The target is a lytic transglycosylase domain-containing protein from Ancylobacter.

Target sequence: MIASTVALGANCASANSNNLKSREIDAPSSREQLAKIVDREAKTNGVPVALARAVVRIESNWKTHLTGRAGEVGLMQIKHQTARGQGYGGTRAALYDPETNIKWGMRYLAGAYRLAGGDTCGTVMRYQGGHGARRMSATARTYCSKARTLMASN

Starting minibinder: DEEEEELKQNIFSLLGSVVASPEAMRFVTRELARRNPRDARKFAAFVRAADRGLPSALEELRSFSPEARERLLSLLREAKRRYRARRQQ

Co-folded model of the target and the binder:
Amino acid sequence: MIASTVALGANCASANSNNLKSREIDAPSSREQLAKIVDREAKTNGVPVALARAVVRIESNWKTHLTGRAGEVGLMQIKHQTARGQGYGGTRAALYDPETNIKWGMRYLAGAYRLAGGDTCGTVMRYQGGHGARRMSATARTYCSKARTLMASN
Amino acid sequence: DEEEEELKQNIFSLLGSVVASPEAMRFVTRELARRNPRDARKFAAFVRAADRGLPSALEELRSFSPEARERLLSLLREAKRRYRARRQQ
Repeated sequence: MIASTVALGANCASANSNNLKSREIDAPSSREQLAKIVDREAKTNGVPVALARAVVRIESNWKTHLTGRAGEVGLMQIKHQTARGQGYGGTRAALYDPETNIKWGMRYLAGAYRLAGGDTCGTVMRYQGGHGARRMSATARTYCSKARTLMASN
Repeated sequence: DEEEEELKQNIFSLLGSVVASPEAMRFVTRELARRNPRDARKFAAFVRAADRGLPSALEELRSFSPEARERLLSLLREAKRRYRARRQQ
């Protein structure tokens, strides 16, 4: 019963004050908050946490606003088409939301992980090149090397 | 710099959080337009670019003055709080 409800826009001046500080209160973009979401979704989908974190680091370096040249969105650089293939019913713009992005990106990563029999390089090759990828391109080899290095640091 | 990067991240994340709520989107648009109708048009362009997956969405955001970007951030935060809480029933 804190009079914080007084700040819920009852007064224009109070609302403006609260708006100026909103950036700090609900900032789900902090590295720590984002990592907690990644860890939770990785566990839910049966993906090793270290692998999931490595993929996020490689795909976006934890930047939620990133848009790839082929329309990849946000933390996990997921395409809207790929998310829809996993059952996503929302818009592309909604994928900038960290919870949404990680949920649908992780489902795709989990599929790659299962198809690769749990192998790190096979997983990231299929994440980067599509679940049907069978050959380690130079790009996939670089991705795998980075992922292994990041995972070993943990 | 770090503050500008954080502002951009927060705006995109918050847009993602509220874009599915027509009520929240109307609130942000109306409040922008009350101050400067051009900002409401820039916001619409930004949303279209983001929804089409265009790398230019960041460039649309840069077309706002720094003051307008801060106001957009504040409005998106308020929209998330106001309409998320009411719709969670």

All structures and outcomes here are computed predictions, and none has been measured in an experiment.

Round 1. Does the binder with mutations Q9P, D51S, P55D and S74A hold the target more tightly or more loosely than the starting design?

Result: Far more loosely, by prediction, with no reliable docking. Binder Gln9 in helix 1 originally hydrogen-bonds to target Thr64, and Asp51 in helix 3 to the backbone of target Arg92 and Ala93. Proline may distort the helix and serine may fall short, but neither is tested alone.

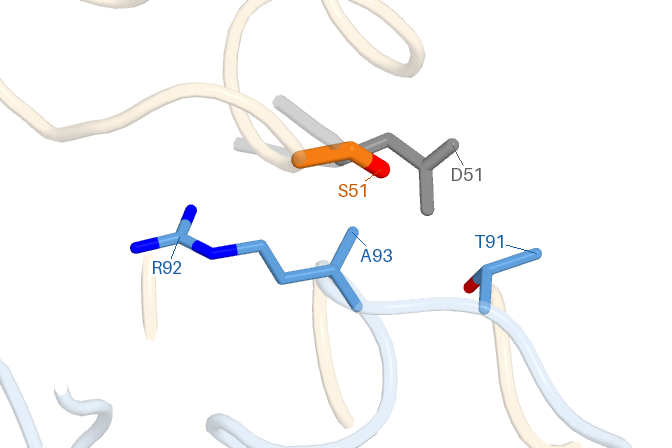
D51S beside target Thr91, Arg92 and Ala93, with the old side chain gray, the new one orange and target residues blue. In every panel, a dashed line is a polar contact in that particular model; the text counts only contacts that most of the models share.

Round 2. Is the V19Y, R52Q version a better binder than the starting design?

Result: No, it is predicted to be much poorer, and its placement is uncertain. Binder Val19 rests against target Ala93 and Ala94, while binder Arg52 only grazes the target. Tyrosine may be too bulky for that small nonpolar patch.

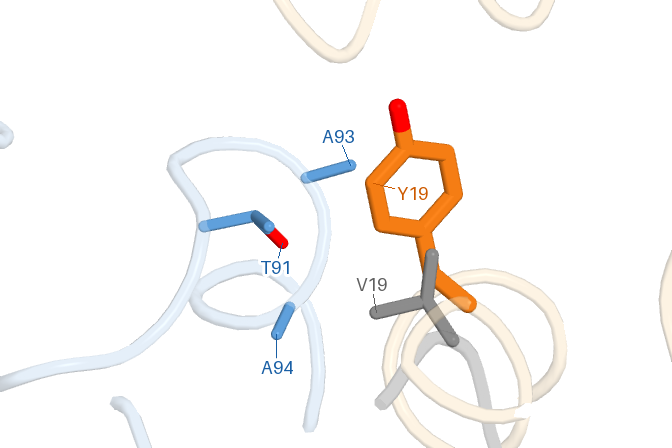
V19Y near target Thr91, Ala93 and Ala94.

Round 3. Hypothetically, would Q9N with A20G make binding worse or better?

Result: Better, as modelled, and this becomes the working design. Binder Asn9 keeps glutamine's hydrogen bonds with target Thr64, adds others to the Thr64 side chain and His65 backbone, and packs against Lys63 and Thr64. The shorter amide plausibly fits more closely. Binder loop position 20 makes no lasting contact either way, though an indirect effect is possible.

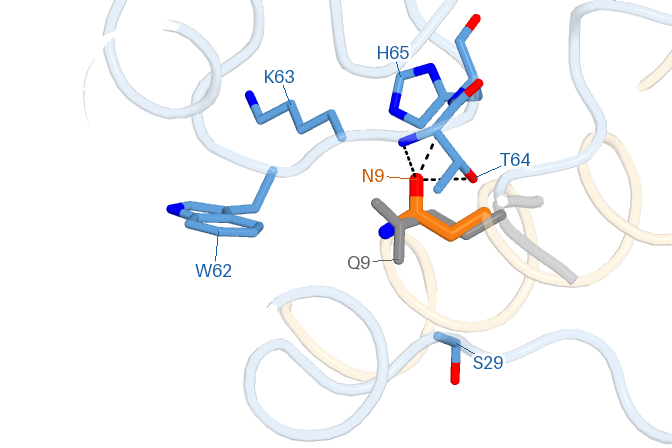
Q9N beside target Lys63, Thr64 and His65.

Round 4. Are L14I and R77K likely to hurt the interaction?

Result: Yes, they are expected to hurt it. Binder position 14 loses a faint contact with target Ile25, while position 77 in helix 5 goes from brushing target Ile25 and Asp26 to hydrogen-bonding with the Asp26 backbone. These contacts do not readily explain the decline.

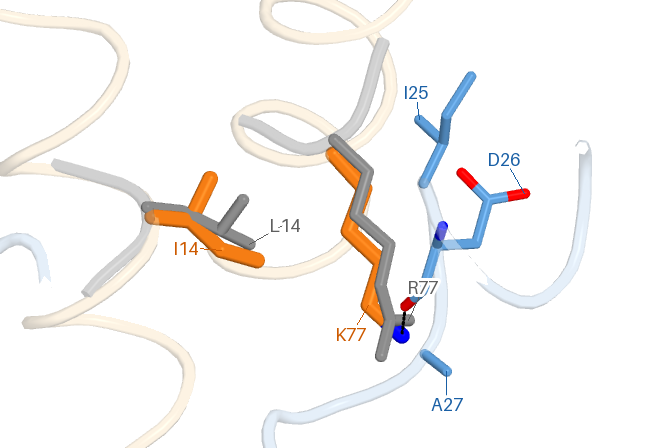
R77K and L14I near target Ile25, Asp26 and Ala27.

Round 5. How would you characterise the binding outcome of N9Y, F12Y, L14I and L54F?

Result: Severely impaired binding is predicted, with no dependable complex. The binder gives up the Asn9 amide that bonds to target Thr64 and His65, and enlarges Phe12, which lies against target His65 and Tyr96. Its two replaced leucines have only marginal contacts. No single mutation can be blamed.

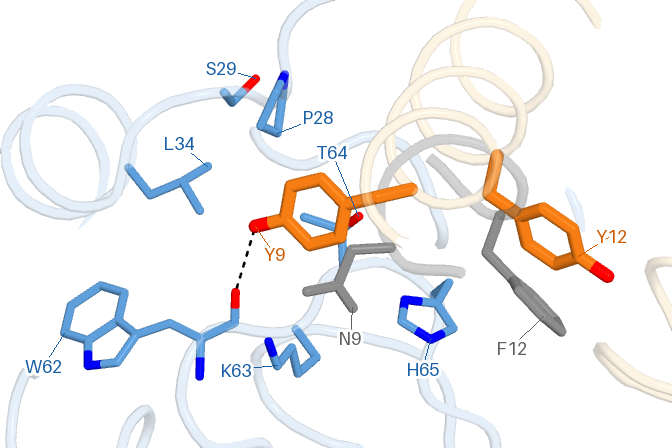
N9Y and F12Y with target Pro28, Ser29, Thr64 and His65.

Round 6. Does the E6K, S13Y, D51E, L54I variant bind more tightly or more loosely than the working design?

Result: Much more loosely in the model, which cannot place it convincingly. Binder Ser13 hydrogen-bonds to target Thr64 and sits against Pro98, so a tyrosine ring might crowd this spot. The other mutations may contribute.

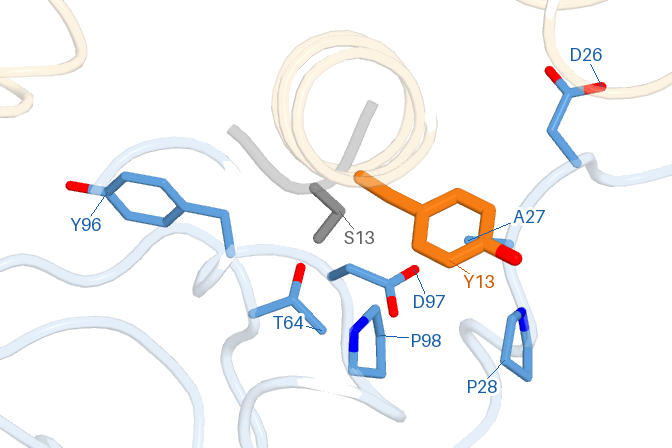
S13Y among target Pro28, Thr64 and Pro98.

Round 7. Is the K8E, D51E version a better binder than the working design?

Result: Yes, it is predicted to be better, and both mutations are kept. Binder Glu51 still engages target Arg92 and Ala93 and adds a hydrogen bond to Thr91, perhaps through its extra methylene. That may outweigh two losses: binder position 8 largely lets go of target His65, and binder Asn9 drops its bond to the target Thr64 side chain.

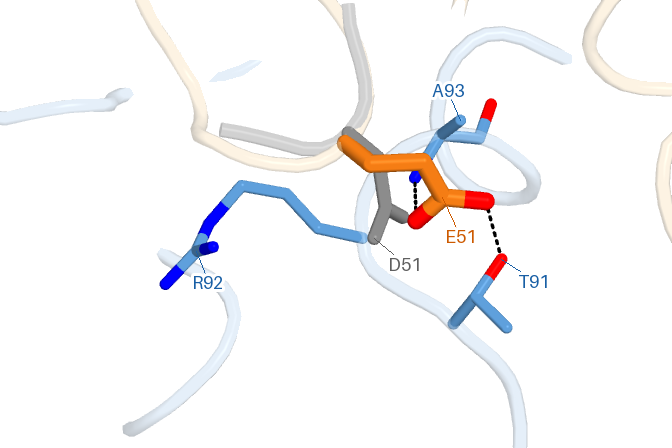
D51E beside target Thr91, Arg92 and Ala93.

Round 8. Would N9H with G53W make binding worse or better?

Result: Far worse, by prediction, with no trustworthy bound arrangement. Histidine may not reproduce binder Asn9's bonds to the backbone of target Thr64 and His65. Tryptophan could also clash where binder loop residue Gly53 skims target Thr67, Gly68, Gly71 and Arg92.

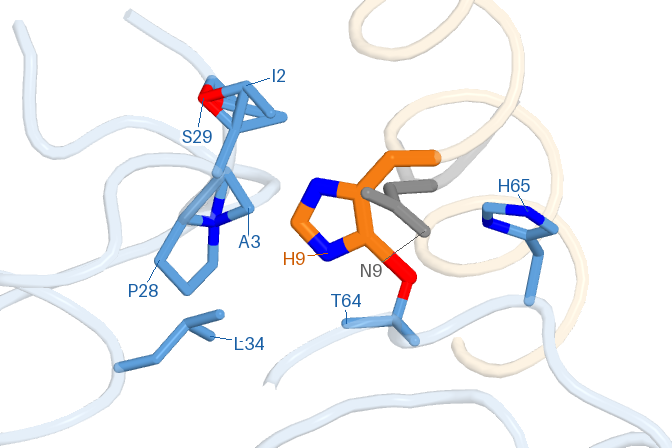
N9H near target Pro28, Ser29, Thr64 and His65.

Round 9. Are E5K, F12L, V19P and R77K likely to hurt the interaction?

Result: Yes, heavy damage is predicted, and the docking is unresolved. Binder Glu5 forms a salt bridge with target Lys63 and a hydrogen bond to His65, so lysine would bring like charges together. Losing the Phe12 ring and putting proline in the binder's first helix could compound this.

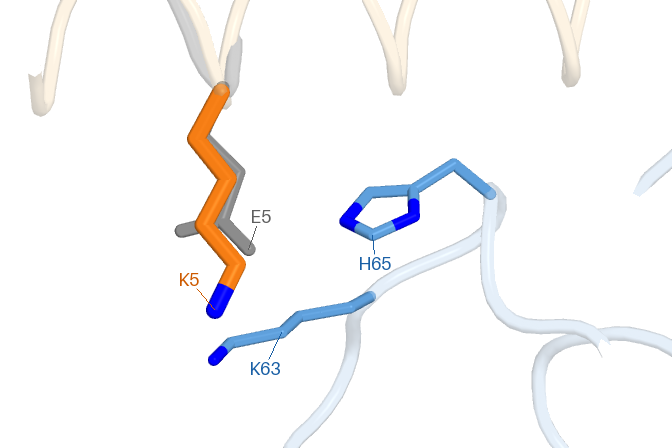
E5K overlaid on the earlier design's pose, beside target Lys63 and His65.

Round 10. What is the binding outcome of F12Y, S13A, L54D and Q88R?

Result: Improved binding is predicted, and all four join the working design. Binder Tyr12 keeps phenylalanine's packing against target His65 and Tyr96. Binder Ala13 gives up serine's hydrogen bond but nestles against target Pro28 and Thr64 as well as Pro98. Binder position 54 stays marginal and 88 stays out of contact.

Elsewhere, binder Asn10 gains hydrogen bonds to target Ser29, and binder Pro55 settles against target Thr67. Closer seating of helix 1 is a reasonable inference, though no mutation is isolated.

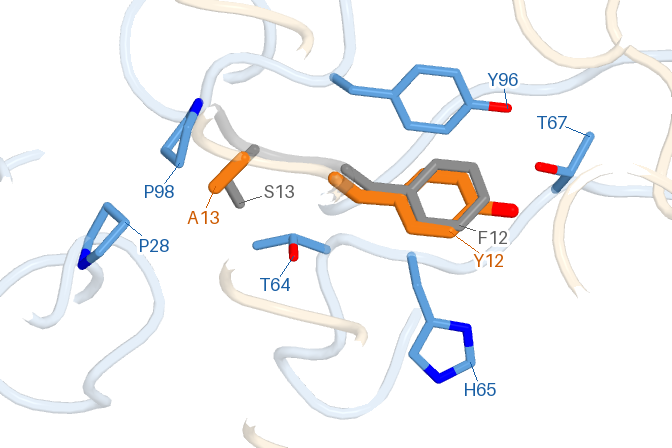
S13A and F12Y with target Pro28, Thr64, His65, Tyr96 and Pro98.

Round 11. Does the E5Y, V19M variant bind more tightly or more loosely than the working design?

Result: Far more loosely, as computed, without a credible binding position. Tyrosine cannot replace binder Glu5's charge pairing with target Lys63, and methionine may overfill binder Val19's place against target Ala93 and Ala94.

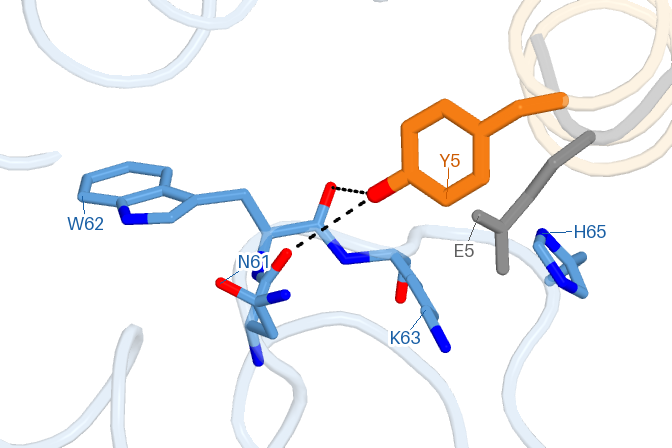
E5Y near target Asn61, Trp62, Lys63 and His65.

Round 12. Is the N10I, Y12A version a better binder?

Result: No, it is expected to be much poorer, and no reliable complex emerges. Isoleucine lacks the amide that binder Asn10 offers target Ser29, and alanine removes the ring lying against target His65 and Tyr96. Either loss could matter.

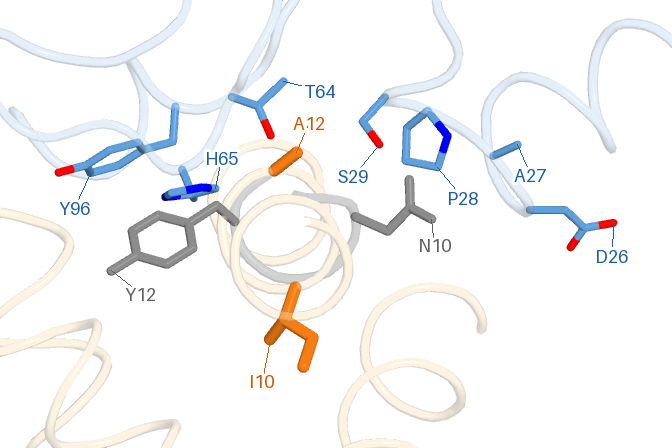
N10I and Y12A overlaid on the earlier design's pose, with target Pro28, Ser29, His65 and Tyr96.

Round 13. Hypothetically, would Y12L, S17D, E51K and R88L make binding worse or better?

Result: Much worse in the prediction, which leaves the placement in doubt. Binder Ser17 hydrogen-bonds to target Asp97, which would probably repel an aspartate. The binder also loses its Tyr12 ring and the glutamate that reaches target Thr91, so several causes are plausible.

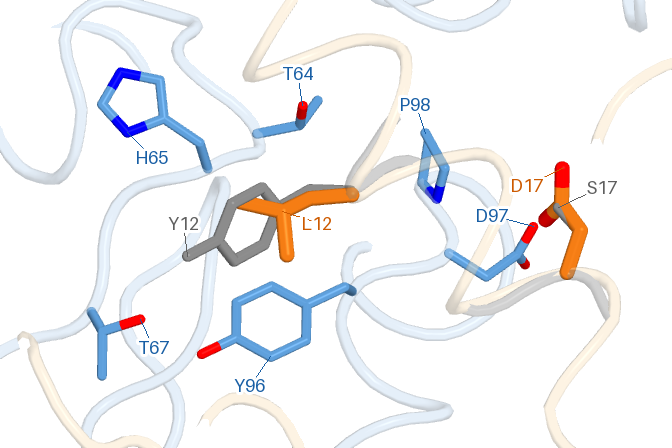
Y12L and S17D overlaid on the earlier design's pose, with target His65, Tyr96 and Asp97.

Round 14. Are E5Q and N10S likely to hurt the interaction?

Result: Yes, modelled binding weakens. Binder Gln5 loses the salt bridge to target Lys63 and the hydrogen bond to His65. Binder Ser10 loses asparagine's hold on target Pro28 and Ser29, and binder Ala13 packs less fully. A few gains elsewhere apparently cannot compensate, suggesting that charge and reach matter beyond polarity alone.

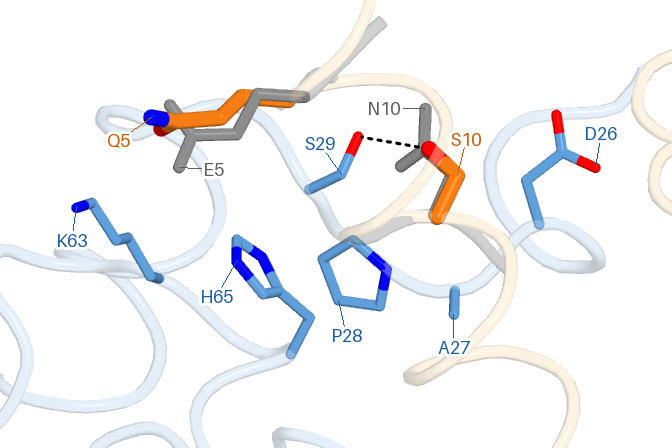
N10S and E5Q with target Pro28, Ser29, Lys63 and His65.

Round 15. How would you characterise binding after E5L, V19A, E51P and R88Y?

Result: Greatly impaired, by prediction, with no settled docking. The binder loses the carboxylates facing target Lys63 and Thr91 and shrinks the side chain covering target Ala93 and Ala94. Proline may also disturb its third helix.

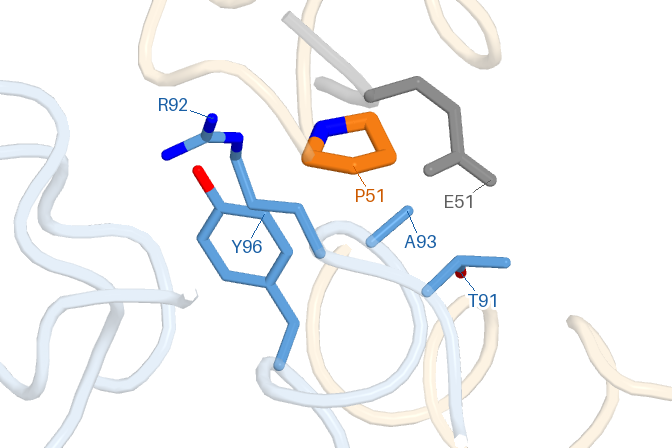
E51P overlaid on the earlier design's pose, near target Thr91, Arg92, Ala93 and Tyr96.

Round 16. Does the E5L, R88F variant bind more tightly or more loosely than the working design?

Result: More loosely, as modelled. Binder Leu5 lies against target Lys63 and His65 but makes neither of glutamate's polar bonds, and binder Asn10 and Ala13 lose their packing against target Pro28. Binder Phe88 finds new contact with target Gly89 and Gly90, which seems insufficient to offset this.

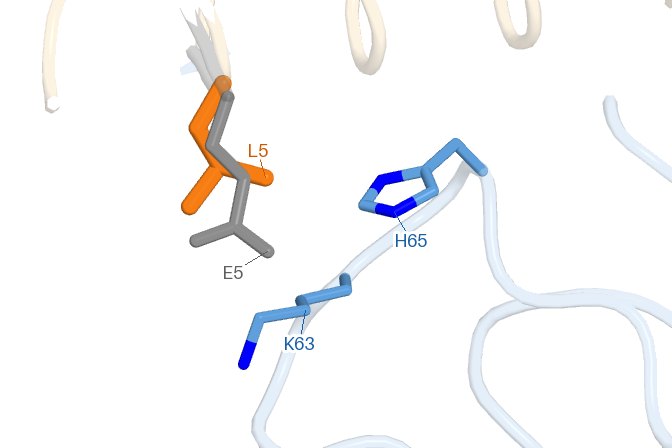
E5L beside target Lys63 and His65.

Round 17. Is the N9Y, N10Q version a better binder than the working design?

Result: No, it is predicted to be poorer. The binder shifts, and its Tyr9 trades asparagine's hydrogen bonds with target Thr64 and His65 for broad packing and a bond to the Pro28 backbone. Binder Gln10 bonds to target Ala27 instead of Ser29, while binder Glu5 loses its bond to target His65. Despite new contacts elsewhere, the earlier polar network appears to suit this surface better.

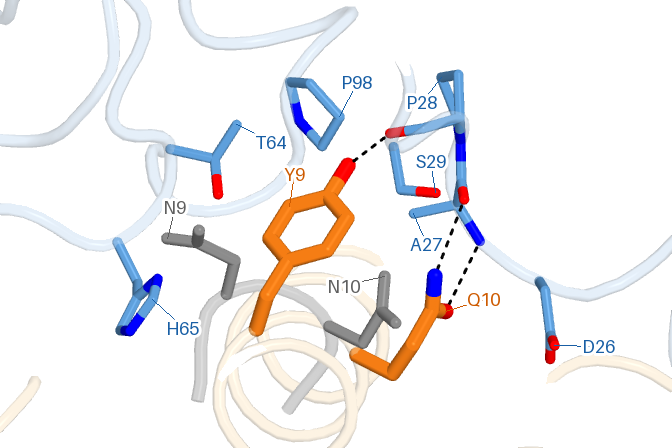
N9Y and N10Q with target Ala27, Pro28, Ser29, Thr64 and His65.

The best design overall comes from round 10 and is predicted to bind far better than the start, with a confidently modelled interface. It carries K8E, Q9N, F12Y, S13A, A20G, D51E, L54D and Q88R.

Final sequence: DEEEEELENNIYALLGSVVGSPEAMRFVTRELARRNPRDARKFAAFVRAAERGDPSALEELRSFSPEARERLLSLLREAKRRYRARRRQ

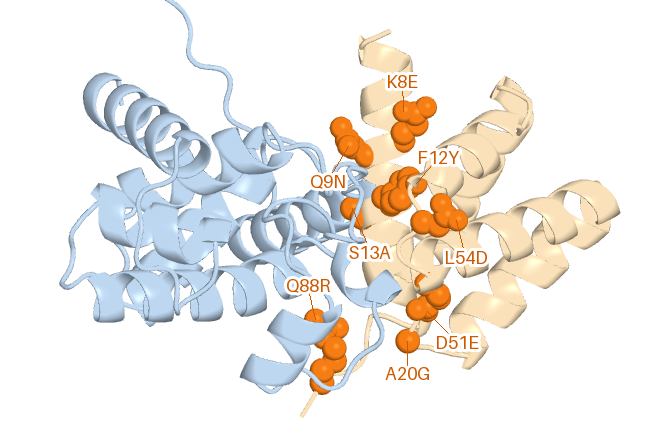
The final complex, with the target pale blue, the binder pale orange and side chains that differ from the start as orange spheres.

Against this target, the predictions favor a binder whose first helix carries most of the interface. Its preferred polar residues are Glu5 for target Lys63 and His65, Asn9 for target Thr64 and His65, Asn10 for target Ser29, and Ser17 for target Asp97. For packing, they favor an aromatic ring at position 12 against target His65 and Tyr96, a small Ala13 against target Pro28, Thr64 and Pro98, and a compact Val19 against target Ala93 and Ala94. Beyond that helix, binder Glu51 reaches target Thr91, while binder Arg77, Lys80 and Arg81 cover target Ile25, both arginines pairing with Asp26.

Because mutations always come in groups, these preferences are inferences. The predictions disfavor removing the binder's negative charge at position 5 or 51, replacing its asparagines at 9 and 10, losing the ring at 12, adding bulk at 13, 19 or 53, placing an acid at 17, and putting proline in the contacting helices.